Mutating a minibinder against pyridoxal kinase

The target was a eukaryotic pyridoxal kinase: MANEECRVLSIQSTVVFGYVGNKSASFPLQVLGFDVSTINSVQFSNHTGYGKFKGQVLNDDDVECLYEGLKENNIHNFTHLLTGYIGSKSFLQKVGDIIKDMKITNPTLTYVCDPVMGDNGKMYVPKELLPVYKETILPLADIITPNQYEADCLPVVMKQTVHQCHNGTA

The starting design was a 79-residue minibinder: SLEELARRYFEELGIPPDEDLFPILRTALGAPSPEIVAVVLLKRILEKYPHLSPEKRRRMREIVREVGEAVLREARRRR

A model of the two together, with the target as the first chain:
Amino acid sequence: MANEECRVLSIQSTVVFGYVGNKSASFPLQVLGFDVSTINSVQFSNHTGYGKFKGQVLNDDDVECLYEGLKENNIHNFTHLLTGYIGSKSFLQKVGDIIKDMKITNPTLTYVCDPVMGDNGKMYVPKELLPVYKETILPLADIITPNQYEADCLPVVMKQTVHQCHNGTA
Amino acid sequence: SLEELARRYFEELGIPPDEDLFPILRTALGAPSPEIVAVVLLKRILEKYPHLSPEKRRRMREIVREVGEAVLREARRRR
């Protein structure tokens, strides 16, 4: 596989009980050989579909603070970034700033954007996230993983980075 | 095809084939990190179908590896 350590930063939700976001993704990523670092955009007791839940929501200052801590220790050089559920415009805008800085630190960073917004005709996030995704986040993404609903909401052609090989595409 | 393989895995897990999730799998073709895309698919399935038995959740982790390998084989064949 890779000759060097694969280091992924994963910015998604988590839950104490069950499987959502980072809680769902961390173990499979570790099984596949990734060194996983997580920032939990929200930390809830459980999946919101239970009807009742409690928890904390990280704001834009919090995510900036965490990333600054990594930079101060020079441990912010990741090979991969994965983003999932993000519930506010200001947080998503700050993530945009962080992506740009991460790409300066490692120009070969692979950014996988999982644009969690809704499914089956329902949007679970504020509509104000759409312009930030379209104008700021998606242009930075190397891989975008929308479901069908999200693909229909996003007018930008989905990126498929490896079919550009010129001996048949990259 | 990868879509046929994915349908088999949904059947194995006892959930209906969810075509809403299939664009995720198509994105994996030729991606520089198809393993991460396979993990995203697993994550979306667990989020959408949270009541899978512990046995089926354990099988799901194995399926992530198998789908990732199938995605890599398909990418080699296409280009």
């Amino acid at each position: 596989m890779a000759n060097e350590e694969c280091r992924v930063l994963s910015i998604q939700s988590t839950v104490v009980f069950g499987y959502v976001g980072n809680k769902s993704a961390s173990f499979p990523l570790q099984v596949l050989g990734f060194d996983v670092s997580t920032i939990n955009s929200v930390q809830f007791s459980n999946h919101t579909g239970y009807g009742k839940f409690k928890g904390q929501v990280l704001n834009d200052d919090d995510v900036e603070c965490l990333y600054e801590g990594l930079k101060e220790n020079n441990i912010h050089n990741f090979t991969h970034l994965l983003t999932g559920y993000i519930g506010s415009k200001s947080f998503l805008q700050k993530v945009g700033d962080i992506i740009k800085d991460m790409k300066i630190t490692n120009p070969t960073l692979t950014y996988v954007c999982d644009p969690v917004m809704g499914d089956n005709g329902k949007m679970y996030v504020p509509k104000e996230l759409l312009p930030v995704y379209k104008e700021t986040i998606l242009p930075l993404a190397d891989i975008i993983t929308p479901n069908q609903y999200e693909a229909d909401c996003l007018p930008v052609v989905m990126k498929q980075t490896v079919h550009q090989c010129h001996n048949g595409t990259a | 095809s990868l879509e046929e393989l994915a349908r088999r895995y949904f059947e194995e897990l006892g959930i209906p084939p969810d075509e809403d999730l299939f664009p995720i799998l198509r994105t994996a073709l030729g991606a520089p990190s198809p393993e991460i895309v396979a993990v995203v698919l697993l994550k979306r399935i667990l989020e959408k179908y949270p009541h899978l038995s512990p046995e089926k959740r354990r099988r799901m982790r194995e399926i992530v590896r198998e789908v990732g390998e199938a995605v890599l084989r398909e990418a080699r064949r296409r280009r």

All structures and binding changes described here were computed, not measured.

The first variant carried Leu21Phe, in the binder's second helix, where leucine only grazed the target's Asn147. Computed binding stayed about level, so the starting design remained the reference, the best design so far and the base for further mutations. Phenylalanine found no lasting partner, and the binder shifted, costing its Asp20 some hydrogen bonds while bringing its Val40 against target Leu82. These changes may have offset each other.

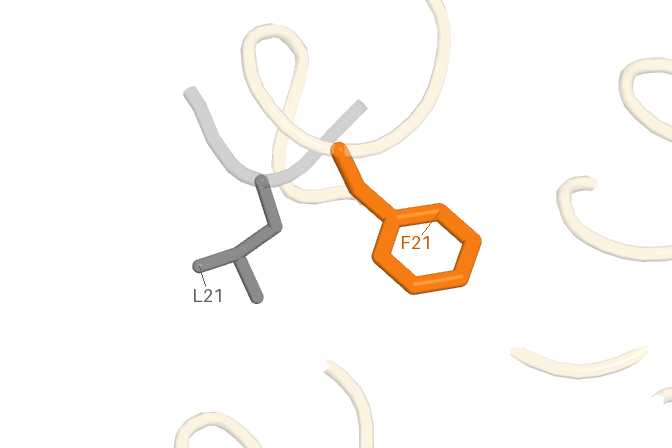
Leu21Phe, with the old binder overlaid on the new pose, the old side chain gray and the new one orange; target residues, otherwise blue, are too distant to appear. These views use one predicted model apiece and draw its polar contacts as dashes; the description keeps to bonds found in a majority of the models.

Arg44Asn replaced a third-helix arginine that formed salt bridges with the target's Asp114 and Glu150 and a hydrogen bond to its Thr145 backbone. Predicted affinity decreased, and the mutation was dropped. The binder could not be placed reliably, but a short, neutral asparagine probably cannot stand in for a long, positive side chain between acidic residues.

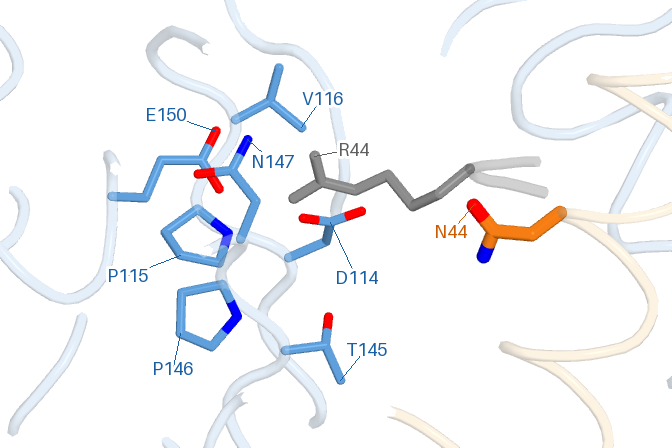
Arg44Asn, with target residues including Asp114, Thr145 and Glu150.

Val37Ala trimmed a side chain on the same helix that rested against target Thr145. The change was expected to neither help nor hurt, and the reference stood. Alanine made no persistent contact, suggesting that valine's touch on Thr145 was not essential in itself.

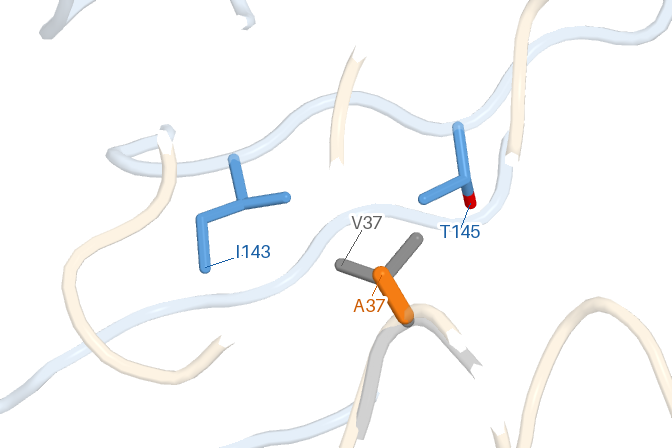
Val37Ala beside target Ile143 and Thr145.

In the fourth helix, Arg57Leu exchanged an arginine that lay against the target's Tyr19. This variant was predicted to bind more weakly and was set aside. Leucine still met Tyr19, while binder Val40 gained contact with target Leu82 and binder Thr27 lost its hydrogen bond to the target's Ile144 backbone. Arginine's flat, charged tip may suit the aromatic ring better, though the contacts do not settle this.

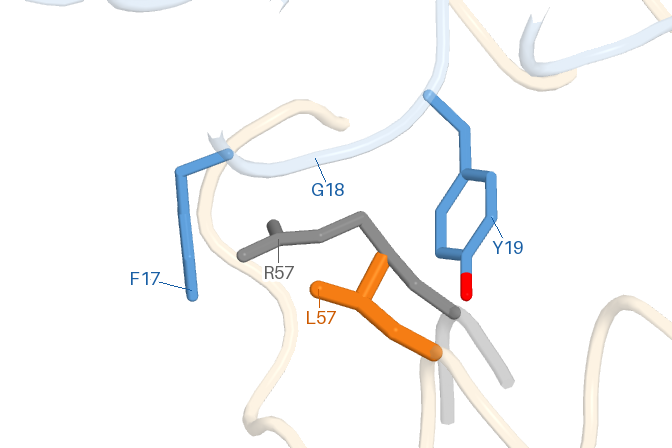
Arg57Leu near target Phe17, Gly18 and Tyr19, with the old binder overlaid on the new pose.

Lys48Trp changed a third-helix lysine that just brushed the target's Asp119 and Asn120. Computed binding went down sharply, so lysine stayed. No trustworthy arrangement of the complex emerged, leaving the cause uncertain. A bulky ring may fit this polar loop poorly, and the swap also removed a positive charge near an aspartate.

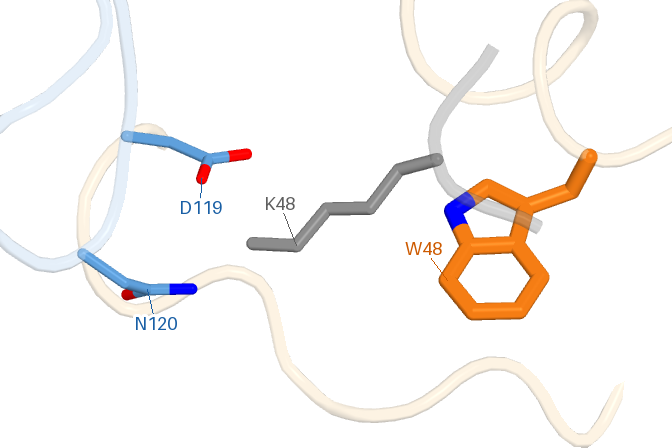
Lys48Trp near target Asp119 and Asn120, with the variant overlaid on the earlier design's pose.

Arg61Val shortened a fourth-helix residue that leaned on target Phe27. Predicted affinity increased, and this variant became the reference. Valine kept Phe27 and also reached the target's Val31, although binder Glu47 lost a backbone hydrogen bond to target His47. A compact, nonpolar side chain probably matched this greasy face of the target helix better than a charged one.

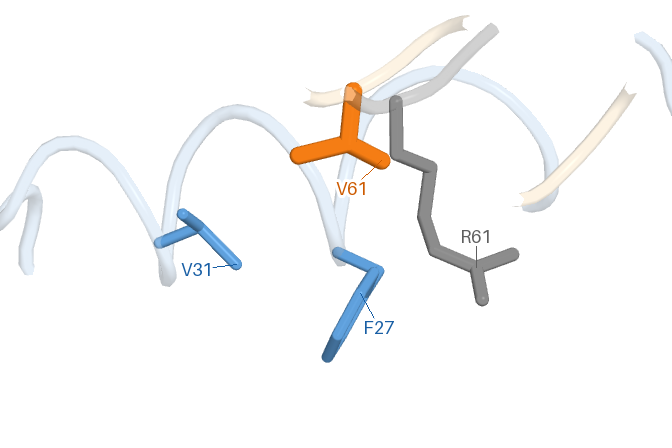
Arg61Val with target Phe27 and Val31.

Asp20Phe replaced a second-helix aspartate that hydrogen-bonded to the target's Asn147 and to the backbone of its Gln148 and Tyr149. The mutation was expected to hurt and was not kept. Phenylalanine held no stable contact, and the binder's Pro23, Ile24 and Val37 lost contacts too, while its Pro50 and His51 picked up target His47 and Tyr50. Aspartate seems to pin this helix through hydrogen bonds that a phenyl ring cannot supply.

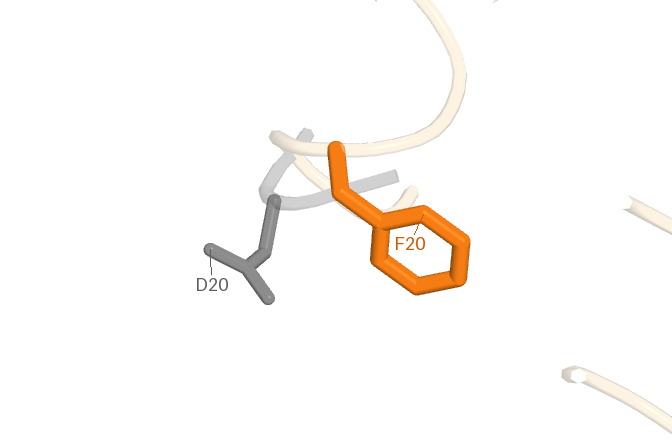
Asp20Phe, with the old binder overlaid on the new pose and no target residue near enough to draw.

Val37Gly removed a side chain that, in the current reference, touched the target's Ile143 and Thr145. It was predicted to weaken binding greatly, and valine was retained. The binder's placement was too uncertain to read contacts from. Since alanine had been tolerated earlier, glycine may have loosened the helix or left too little nonpolar bulk.

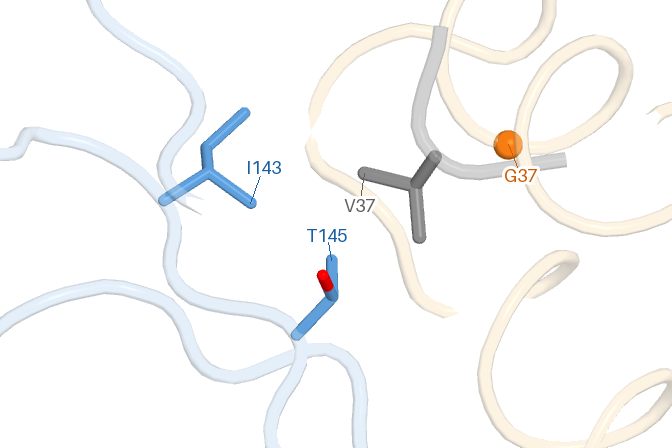
Val37Gly beside target Ile143 and Thr145.

Leu42His altered a third-helix leucine that sat against target Pro28. Computed binding went up by a large margin, making this the new reference, with Val61 carried along. Histidine stayed on Pro28. Elsewhere, binder Ile24 gained the target's Pro146 and Asn147, while the binder's Ala31, Ser33 and Glu35 lost contacts. The flat ring may sit well on proline or subtly reseat the helices, but the contacts do not fully explain so large a gain.

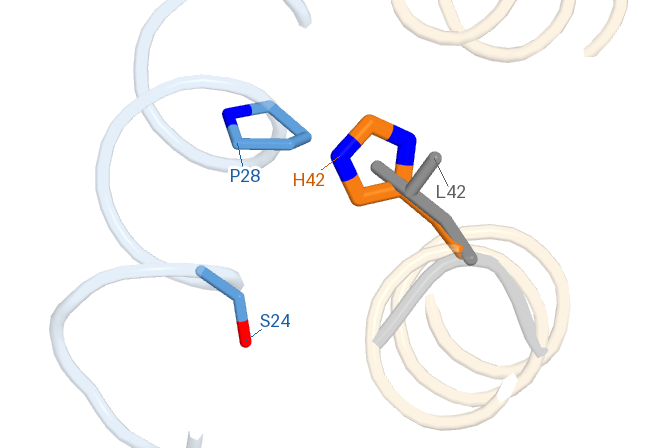
Leu42His with target Ser24 and Pro28.

Phe22Ile changed a second-helix residue with no regular partner on the target. Predicted affinity was essentially unchanged, and so the reference held. Isoleucine likewise stayed out of the interface, which probably explains the indifference. New contacts from the binder's Asp20, Ala31 and Pro32 to target Asp119, Ile143 and Gln164, respectively, brought no clear benefit.

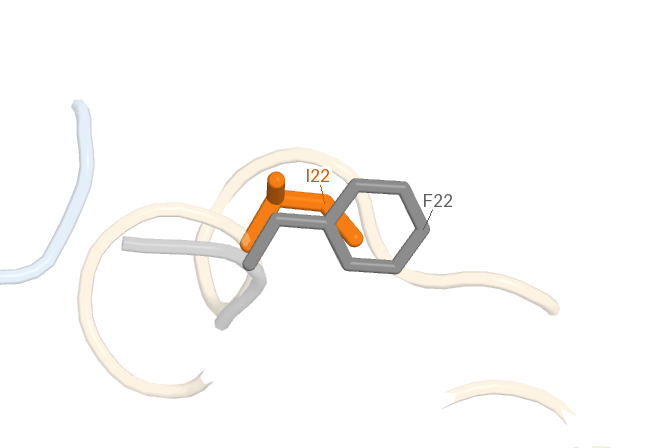
Phe22Ile, with no target residue near enough to draw.

The next variant combined Phe22Ile with Ser33Glu and Glu47His. In the binder, Phe22 had no steady partner, the loop residue Ser33 skimmed target Thr110 and Ile143, and Glu47 touched target Val20 and hydrogen-bonded to the neighboring Gly21 backbone. The variant was predicted to bind more tightly, and all three mutations entered the reference.

Glu33 lay against the target's His80 and Thr110 and hydrogen-bonded to both, plausibly thanks to its longer reach. The binder's new His47 gave up the Gly21 bond but kept Val20 and added target Tyr124, while Ile22 still made no steady contact. As Phe22Ile alone had been neutral, the gain probably involved one or both of the other mutations, though neither was isolated.

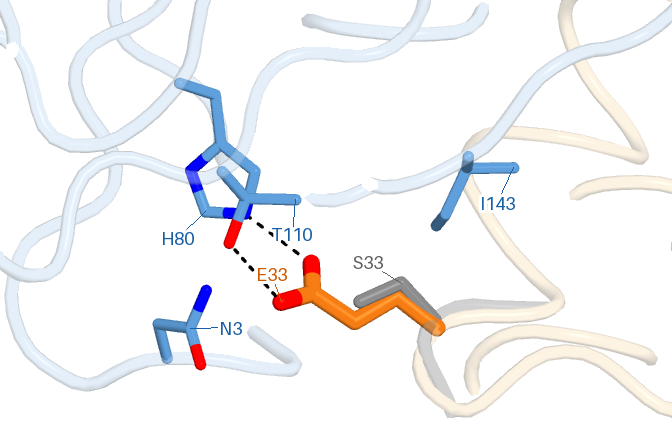
Ser33Glu with target Asn3, His80, Thr110 and Ile143.

Ile24Val, Leu25Pro and Lys48Arg came together. Binder Ile24 had nestled against target Thr145, Pro146 and Asn147, binder Leu25 had no consistent contact, and binder Lys48 now hydrogen-bonded to target Asn120. Computed binding went down, and the set was discarded.

The binder shifted, with Val24 making a backbone hydrogen bond to target Pro146, Pro25 grazing target Ile144 and Thr145, and Arg48 losing hold of the target. The binder's Arg26 and Thr27 gained bonds to the target backbone, but its Asp20 lost bonds to Asn147 and Gln148. Proline may have distorted the second helix, although the blame cannot be assigned to one mutation.

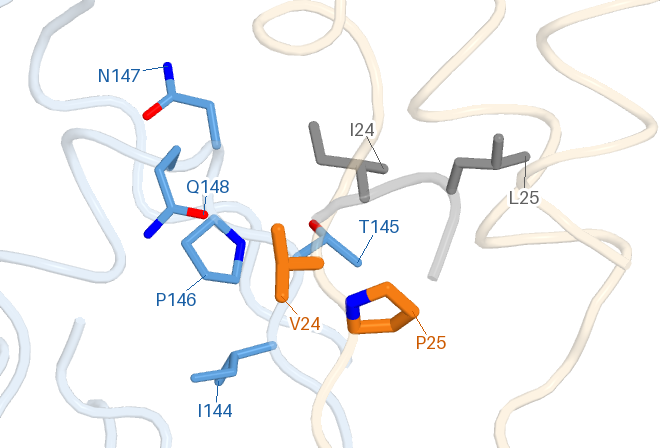
Ile24Val and Leu25Pro with target residues Ile144 through Gln148.

Val37Leu enlarged the binder residue resting on target Thr145. Predicted affinity decreased steeply, and the reference kept its valine. Leucine contacted target Ile143 instead, and the binder's Glu33, Lys43 and Val61 lost their respective contacts with target Thr110, Gly21 and Val31. Taken with alanine and glycine, this suggests a site that needs a small side chain, where extra bulk disturbs the wider interface.

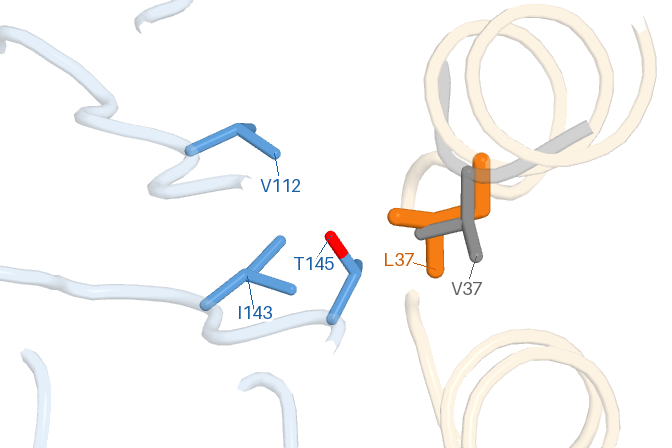
Val37Leu with target Val112, Ile143 and Thr145.

Ile36Val shortened a third-helix residue tucked among the target's Phe34, His80 and Val112. Computed binding hardly moved, and the mutation was not adopted. Valine lost His80 but kept the other two, so the nonpolar contacts with Phe34 and Val112 may be the ones that matter.

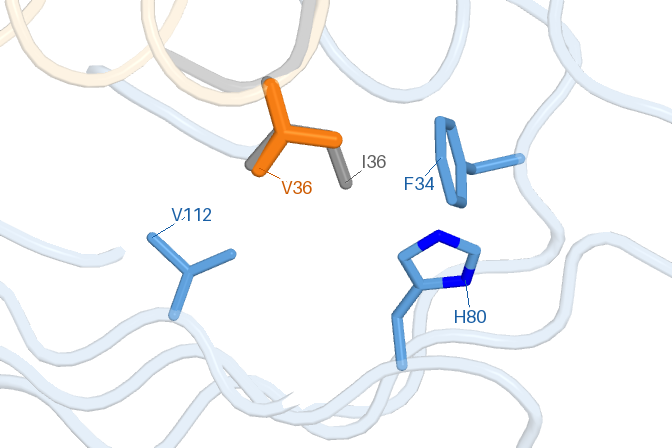
Ile36Val with target Phe34, His80 and Val112.

Another variant joined Ile24Val and Lys48Arg with Leu72Ile. Binder Ile24 had covered target Thr145 through Asn147, Lys48 had bonded to target Asn120, and Leu72, in the fourth helix, had lightly touched target Met1 and Ala2. The combination was predicted to weaken binding and was left behind. Val24 only skimmed its former partners, Arg48 brushed target Asp119 and Asn120 without the hydrogen bond, and Ile72 had no lasting contact. Even without proline, these conservative swaps apparently loosened the fit, though their individual shares are unknown.

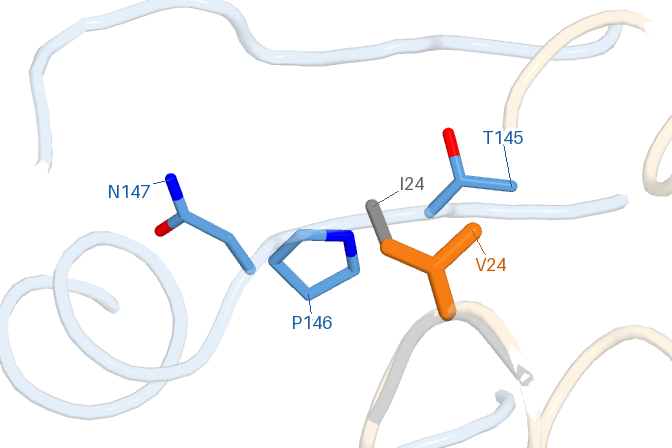
Ile24Val with target Thr145, Pro146 and Asn147.

The best design overall carried Phe22Ile, Ser33Glu, Leu42His, Glu47His and Arg61Val. Its interface was modelled with confidence, and it was predicted to bind far more tightly than the start.

Its sequence was: SLEELARRYFEELGIPPDEDLIPILRTALGAPEPEIVAVVLHKRILHKYPHLSPEKRRRMVEIVREVGEAVLREARRRR

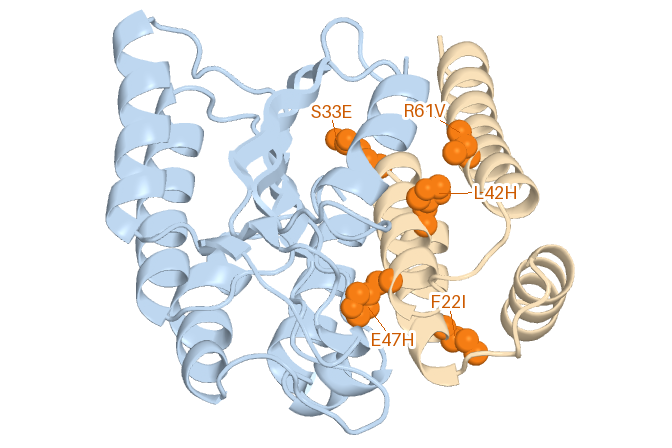
The whole final complex, with the target pale blue, the binder pale orange and side chains that differ from the start as orange spheres.

The predictions favored a binder whose third helix pairs positive charge with nonpolar packing. Its Lys43 and Arg44 met the target's Asp114, with Arg44 also reaching Glu150, while its Ile36, Val39 and Val40 supplied hydrophobic contact. Position 36 accepted isoleucine or valine, position 37 suited valine or alanine, and histidine at 42, against target Pro28, gave the largest computed gain. On the second helix, the favored design kept Asp20 for hydrogen bonds and Ile24 for packing along the target's Thr145 to Tyr149 stretch. On the fourth, it placed Arg57 on target Tyr19 and Val61 on target Phe27 and Val31. Binder Glu33 and His47 were supported only as part of a group.

The changes to avoid, by these predictions, were losing the charged side chains at binder positions 20, 44 and 57, putting glycine or leucine at 37, and putting tryptophan at 48. Combinations that shortened Ile24 and replaced Lys48 were also expected to hurt, with or without a proline in the second helix.